Designing a nanobody against universal stress protein E

Our starting design is a nanobody, a single antibody domain, set against a helix and a neighbouring loop of universal stress protein E from Gammaproteobacteria. The structures and binding effects we will discuss are all computed, and none is measured.

The target sequence is: MAKYQSMLVVIDPNQDDQPALRRAVYLHQRIGGRIKAFLPIYDFSYEMTTLLSPDERTAMRQGVIAQRTAWIREQAKFYLESGVPIDVKVVWHNRPFERLFRRWSVRNTICC

The starting nanobody is: QVQLVESGGGLVRPGGSLRLSCAASGSTSSINAMGWYRQAPGKQRELVARIFSLGTITYADSVKGRFTISRDNAKNAVYLQMNSLKPEDTAVYYCNALGSGGIPRAYWGQGTQVTVSS

Modelled complex:
Amino acid sequence: MAKYQSMLVVIDPNQDDQPALRRAVYLHQRIGGRIKAFLPIYDFSYEMTTLLSPDERTAMRQGVIAQRTAWIREQAKFYLESGVPIDVKVVWHNRPFERLFRRWSVRNTICC
Amino acid sequence: QVQLVESGGGLVRPGGSLRLSCAASGSTSSINAMGWYRQAPGKQRELVARIFSLGTITYADSVKGRFTISRDNAKNAVYLQMNSLKPEDTAVYYCNALGSGGIPRAYWGQGTQVTVSS
């Protein structure tokens, strides 16, 4: 069975430049493999939770995930257009990174 | 920062219609919901309608079937069409935006008066 190589990149939400993603692409160009770009989103502020019903919080989360996903893809635009295999995953922060990390096969993952 | 400017308020007779507009400016790419609240004298501010970036809409029960919220993404604007107006709809109407950028927060306009009276 072929051994897969994957690279985990945690996206910095506070800047457009993503050096870890750039390094993962450089490595991909040499050894192949896939890139998984993760961004955790912290939960709503107290103010926002007092303004939103539970159903509205769900709609808000869905919109935020979509917007952040689009933003990451814009930062990676030229890599994506050149065929670099980048999977984008934006997650709502009520799960530890460690659990997501362990569910990925550790034999196949390089963390950037 | 996001700035919100409302317009379209006024005086109208019962059964009439008004259309409110709210234009957002500033850091609008982080806005994930826009809507309208209202506050009548002696009452607490209440949600009237909200539209989320993916299209889900919420209405207060008191306005369902009479009010319609819509959005123009190109103009970063939201509209409230108010039909079959009643005296109890008299209030100051505030535009509201909910952002999720660097600091998640609510933004508010200055309000526009709607008066429904004979």

Numbering runs sequentially along each chain, without an antibody scheme. The binder's CDR2 lies along the target helix: its F52 rests against target E56, A59 and M60, plus L52 in the loop, while its L54 and T56 cover more of the helix. Binder R50 forms a salt bridge with target E56 and a hydrogen bond to the backbone of target L51, and binder T58 also bonds to E56. From CDR1 and CDR3, N32, L98 and S100 share the target's greasy L52, M60 and V64, while framework Y37 and W108 meet target L51.

Every change is to the binder, and each variant is compared with the baseline, the best design so far.

T58→Y + L98→V + A106→Q likely makes the nanobody a much looser binder. The variant has no reliable placement, so we can only consider the old contacts. It alters the threonine that bonds to target E56 and shortens the leucine lying against L52 and M60, but we cannot single out a cause.

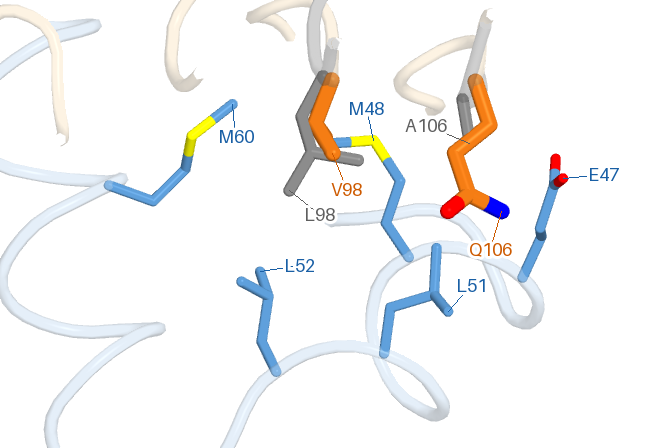
L98→V and A106→Q laid onto the earlier pose near target E47, L51, L52 and M60, with old side chains gray, new ones orange and target residues blue. Throughout, dashed lines are the polar contacts of just the one model drawn; the text follows the consensus of the predictions, so the two can differ.

The predicted affinity of the S29→Y + L98→S + R105→G variant comes out far behind the baseline, and its position on the target is uncertain. Binder S29 and R105 only graze the target beforehand. A small polar serine at 98 seems a poor partner for target L52 and M60, though the other changes may contribute.

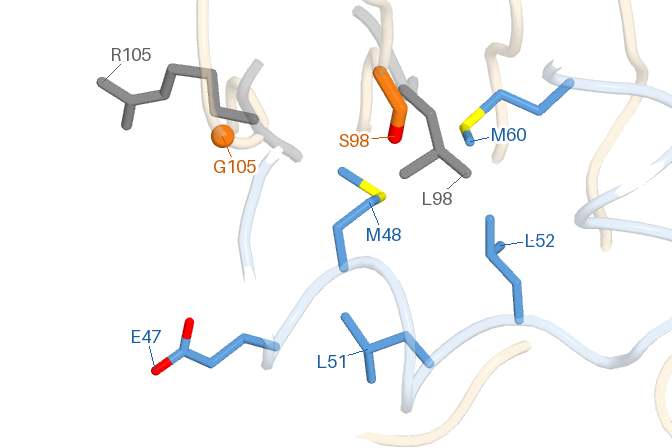
L98→S and R105→G, with target E47, M48, L51, L52 and M60.

Where F52→Y + S53→L + L98→R is made, predicted affinity drops steeply. No dependable complex emerges. A hydroxyl at 52 and a charge at 98 both add polarity beside target L52 and M60, while 53 grows next to target G63. Any of these could be costly.

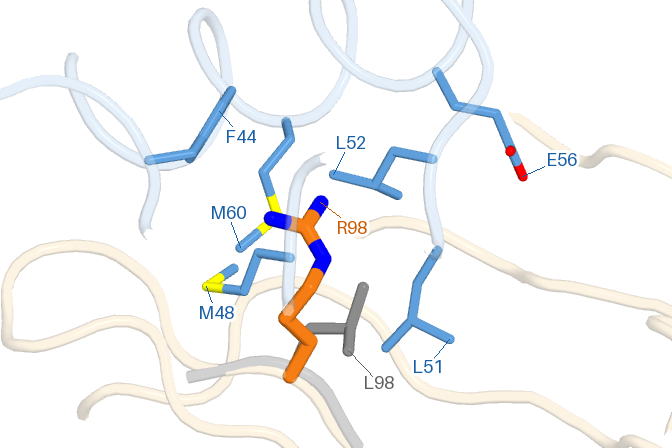
L98→R laid onto the earlier pose, near target M48, L51, L52 and M60.

Let's talk about L98→F. It leaves predicted binding about the same. The ring keeps the leucine's contacts with target L52 and M60 and adds M48 and L51, while binder L54 loses target A66. This site seems to accept a larger hydrophobe without rewarding it, so we keep leucine.

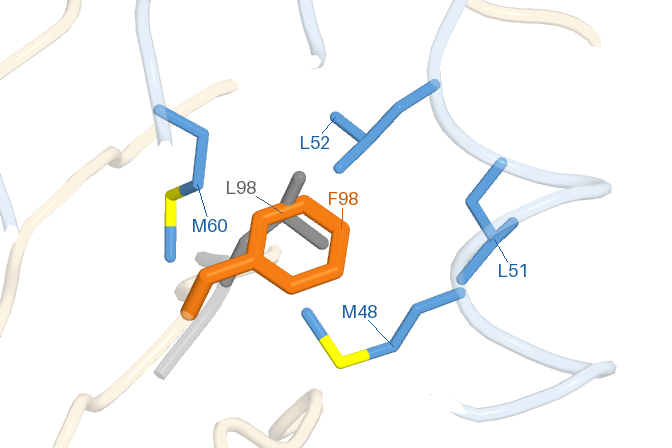
L98→F among target M48, L51, L52 and M60.

With S29→T + N32→R + R50→Q in place, predicted binding is far weaker, and the model cannot settle on an arrangement. Glutamine at 50 cannot make the salt bridge to target E56, and arginine at 32 brings a long, charged side chain toward M60 and V64. Both are plausible explanations.

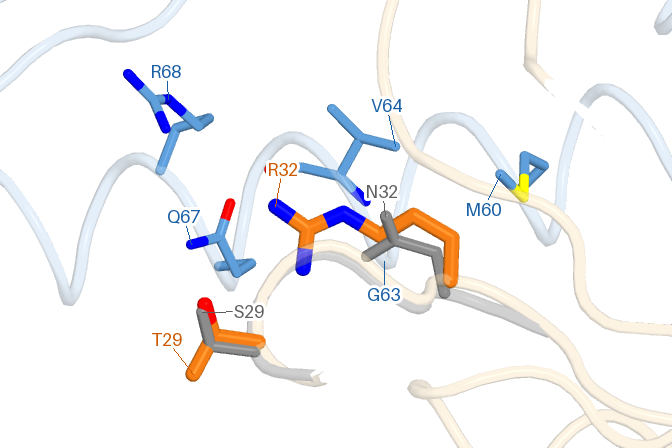
N32→R and S29→T laid onto the earlier pose, near target M60, V64 and Q67.

N32→S, applied alone, is predicted to yield a much looser binder. Asparagine sits against target M60 and V64, whereas the shorter serine only brushes them. CDR3 gains contacts with target I41 and Y42, but binder F52 loses target L52 and A59, and binder L54 loses Q62. N32 may help keep CDR2 seated.

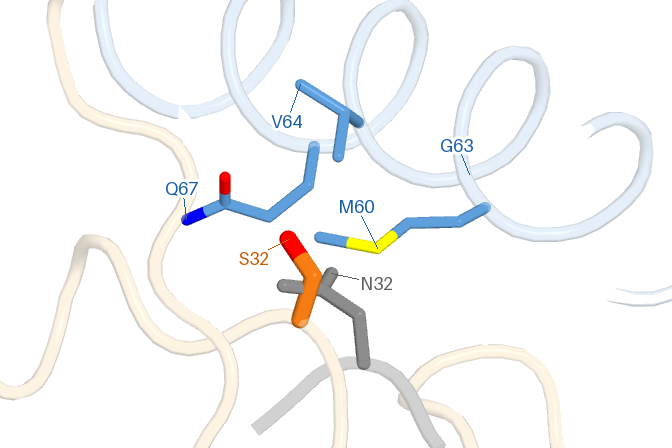
N32→S beside target M60, G63, V64 and Q67.

F52→Y by itself likely loosens binding greatly, leaving no trustworthy pose. The only addition is a hydroxyl, on a CDR2 ring that nestles among target L52, E56, A59 and M60. Perhaps it lacks room or a hydrogen-bond partner there. This change could suffice to explain the earlier combination that included it.

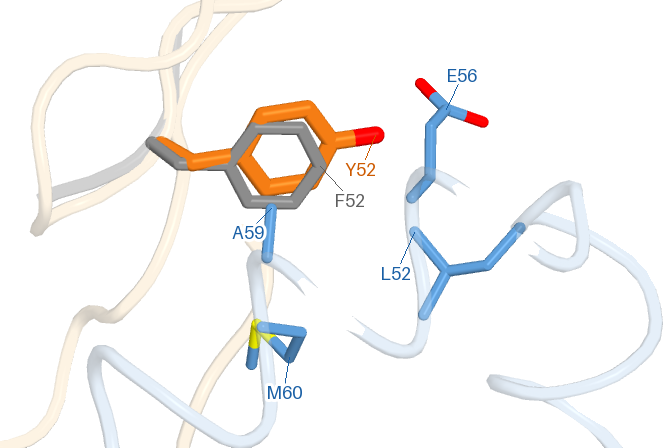
F52→Y laid onto the earlier pose, among target L52, E56, A59 and M60.

The computed affinity of the A106→K variant comes out far behind, with no clear placement. This CDR3 alanine makes only glancing contact with target E47 and L51, and lysine might even seem to suit the glutamate. The contacts do not explain the result.

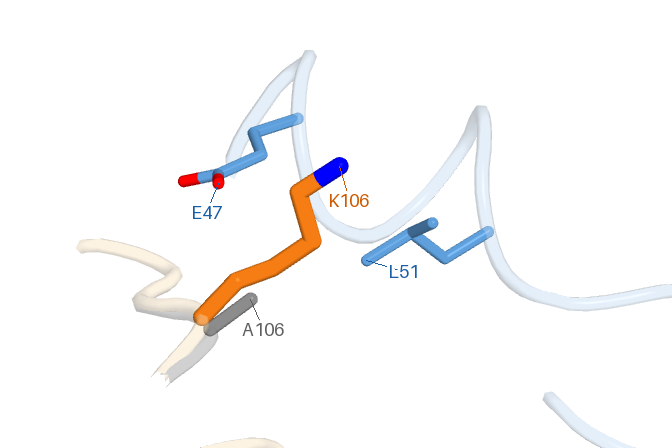
A106→K laid onto the earlier pose, near target E47 and L51.

Where R50→H + T58→S + P104→L is made, expected affinity falls sharply, and the pose is again unresolved. Both binder residues that bond to target E56 change together, and histidine is shorter than arginine and mostly uncharged. That is suggestive, but their effects cannot be separated from the change at 104. The starting design remains the baseline.

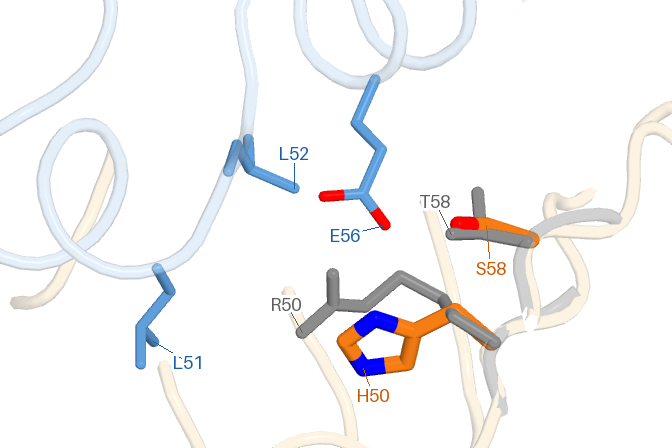
R50→H and T58→S laid onto the earlier pose, near target L51, L52 and E56.

Now consider G99→V + I103→T + P104→M, all in CDR3. Together they help predicted binding, and this becomes the baseline. Proline at 104 only skims target S45 and M48, but the long, flexible methionine reaches F44, M48, V64 and W92. Binder S100 also gains a hydrogen bond to target Q67. Neither V99 nor T103 holds a consistent contact, so the methionine is a tempting explanation, but they could be shaping the loop, and the credit belongs to the set.

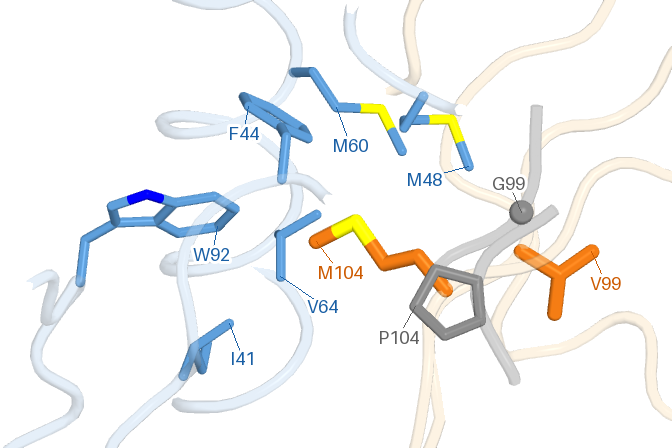
P104→M and G99→V, with target F44, M48, V64 and W92.

With S100→F added, predicted binding is stronger than for that baseline, and we carry it forward. Serine touches target V64 and bonds to Q67. Phenylalanine gives up the bond, keeps V64, and reaches D43 and the strand residues I41 and W92, a largely hydrophobic patch that should suit a ring.

Its neighbours adjust too. Binder T103 now hydrogen-bonds to target D43 and S45, and the backbone of binder M104 bonds to D43, while binder R50 and L98 lose touch with target L52 and M48, respectively. The gain may reflect both the ring's burial and a better-seated CDR3.

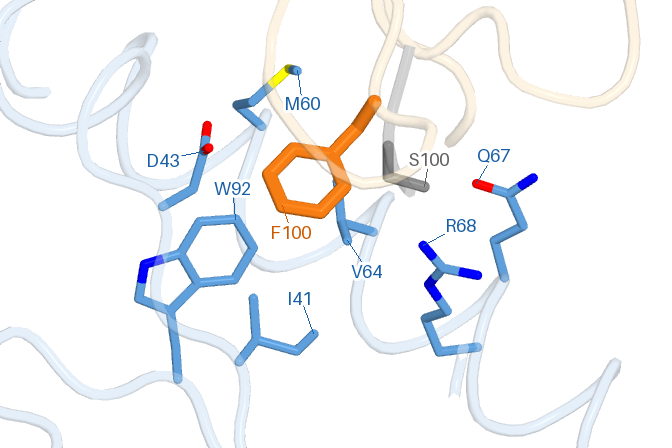
S100→F, with target I41, D43, V64 and W92.

S29→G + S53→V + T56→D yields a binder predicted to be about equivalent to the baseline. The backbone bond from binder 29 to target Q67 goes, but one from binder I31 appears. Valine at 53 sits more snugly against target G63, and aspartate at 56 keeps the contact with A59. These may be even trades, and we do not keep them.

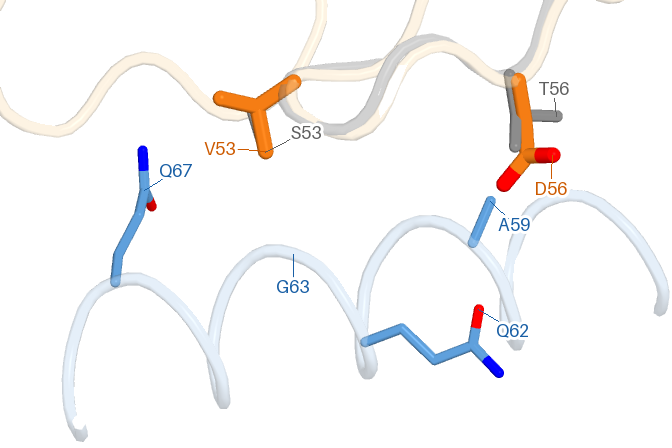
T56→D and S53→V, near target A59, Q62, G63 and Q67.

N32→L + R50→L + F100→Y likely makes a far looser binder, and the pose shifts. Leucine at 32 loses target M60 and the bond that asparagine makes to Q67 in this baseline. Leucine at 50 can form neither the E56 salt bridge nor the bond to the L51 backbone. Tyrosine at 100 keeps I41 but leaves D43, V64 and W92 for P13, and binder T103 loses its hydrogen bonds. With so many anchors disturbed, no single change takes the blame.

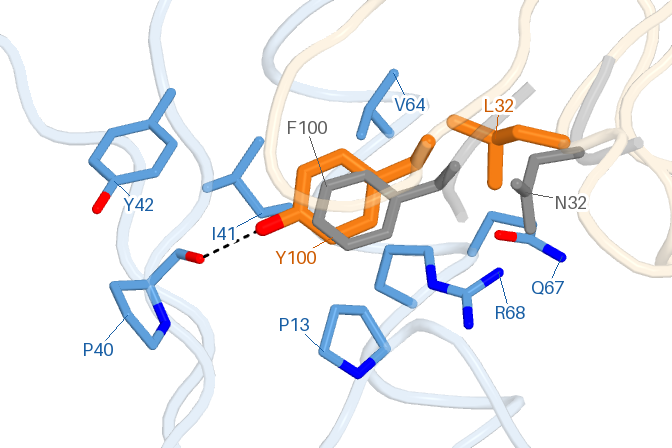
F100→Y and N32→L, with the old binder laid onto the new pose, near target P13, I41, V64 and Q67.

The predicted affinity of the T58→N variant comes out roughly even. Asparagine hydrogen-bonds to target E56 and lies against it, as threonine does, although binder N32 loses target V64. Either small hydrogen-bond donor appears to serve, and threonine stays.

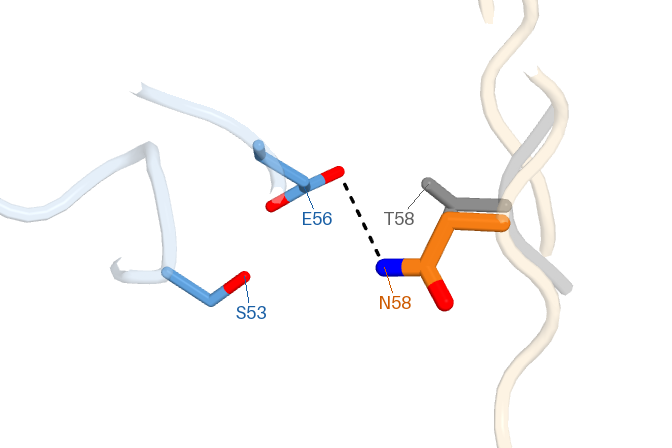
T58→N beside target S53 and E56.

Where R50→P + S53→P + G101→A is made, modelled affinity plunges. The binder moves, and proline at 53 gains contacts along the target helix from M60 to Q67, while alanine at 101 just grazes N14. But proline at 50 has none of the arginine's bonds, and binder N32, F52 and L54 each lose a contact. The new contacts apparently cannot repay these losses, and two prolines may also distort CDR2.

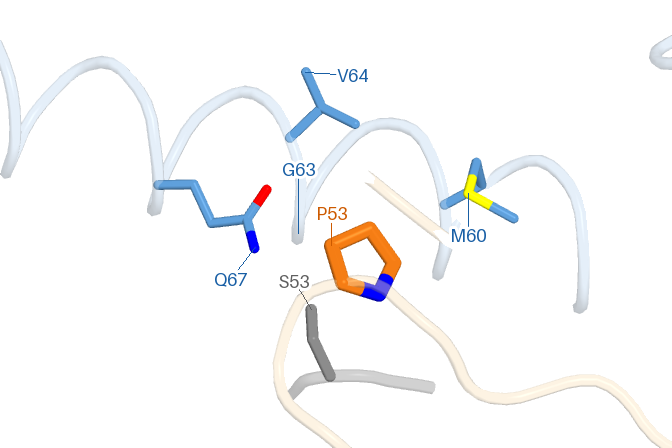
S53→P against target M60, G63, V64 and Q67.

Let's turn to R105→S. It makes little difference to predicted binding, so the baseline stands. Neither side chain keeps a lasting contact with the target. Elsewhere, binder M104 gains target E47 and M48, and binder R50 trades its bond to L51 for contact with L52. Binder T103 loses its bonds to D43 and S45, which suggests that those are negotiable.

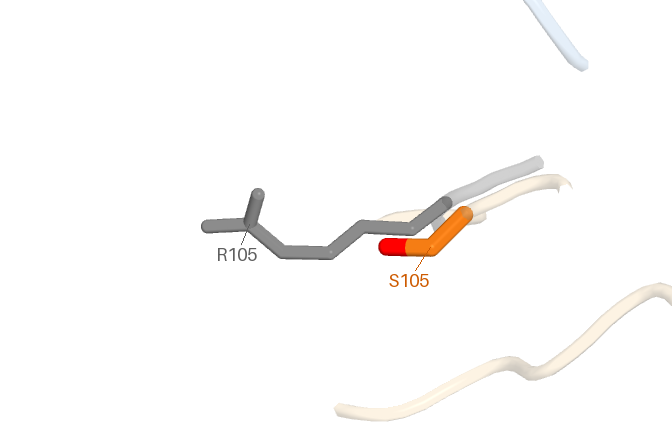
R105→S, with no target residue close enough to be drawn.

With M104→H in place, predicted binding is far weaker, and no credible pose is found. In the baseline, the methionine lies against target Y46, T49 and M60, with its backbone bonded to D43. A stiffer, more polar ring may fit that surface badly.

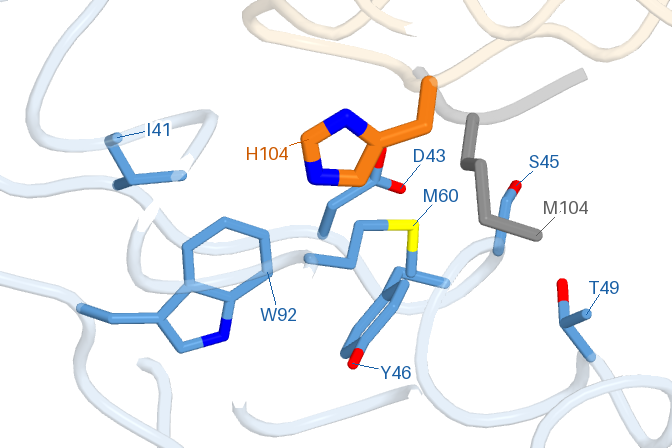
M104→H laid onto the earlier pose, near target D43, Y46, T49 and M60.

The best design overall therefore carries G99→V + S100→F + I103→T + P104→M, all in CDR3. It is predicted to bind far better than the start, with moderate confidence in the modelled interface.

Its sequence is: QVQLVESGGGLVRPGGSLRLSCAASGSTSSINAMGWYRQAPGKQRELVARIFSLGTITYADSVKGRFTISRDNAKNAVYLQMNSLKPEDTAVYYCNALVFGGTMRAYWGQGTQVTVSS

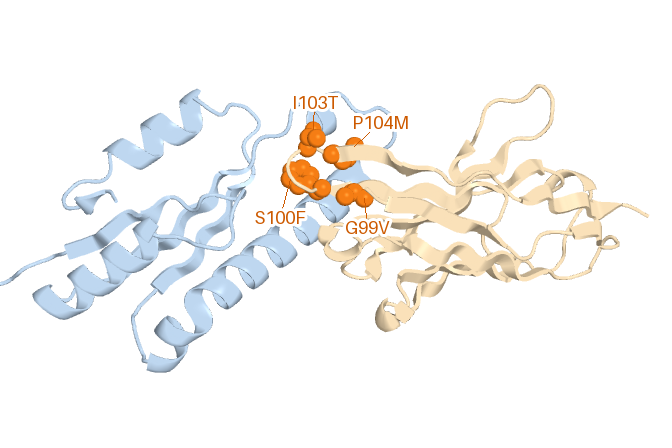
The whole final complex, with the target pale blue, the binder pale orange and side chains that differ from the start as orange spheres.

So what does this target want? The predictions favor a CDR3 that reaches its hydrophobic surfaces, with phenylalanine at 100 against target I41, V64 and W92, and methionine at 104 against Y46, T49 and M60. On the helix, they favor phenylalanine at 52, asparagine at 32 and a small donor at 58 for target E56. Arginine at 50 also looks worth keeping for E56, although it is only ever replaced alongside other changes. Position 98 takes leucine or phenylalanine, while 105, and 29, 53 and 56 as a group, show some freedom. The predictions argue against tyrosine at 52, serine at 32, histidine at 104 and lysine at 106, and against gaining new contacts at the expense of the CDR2 anchors.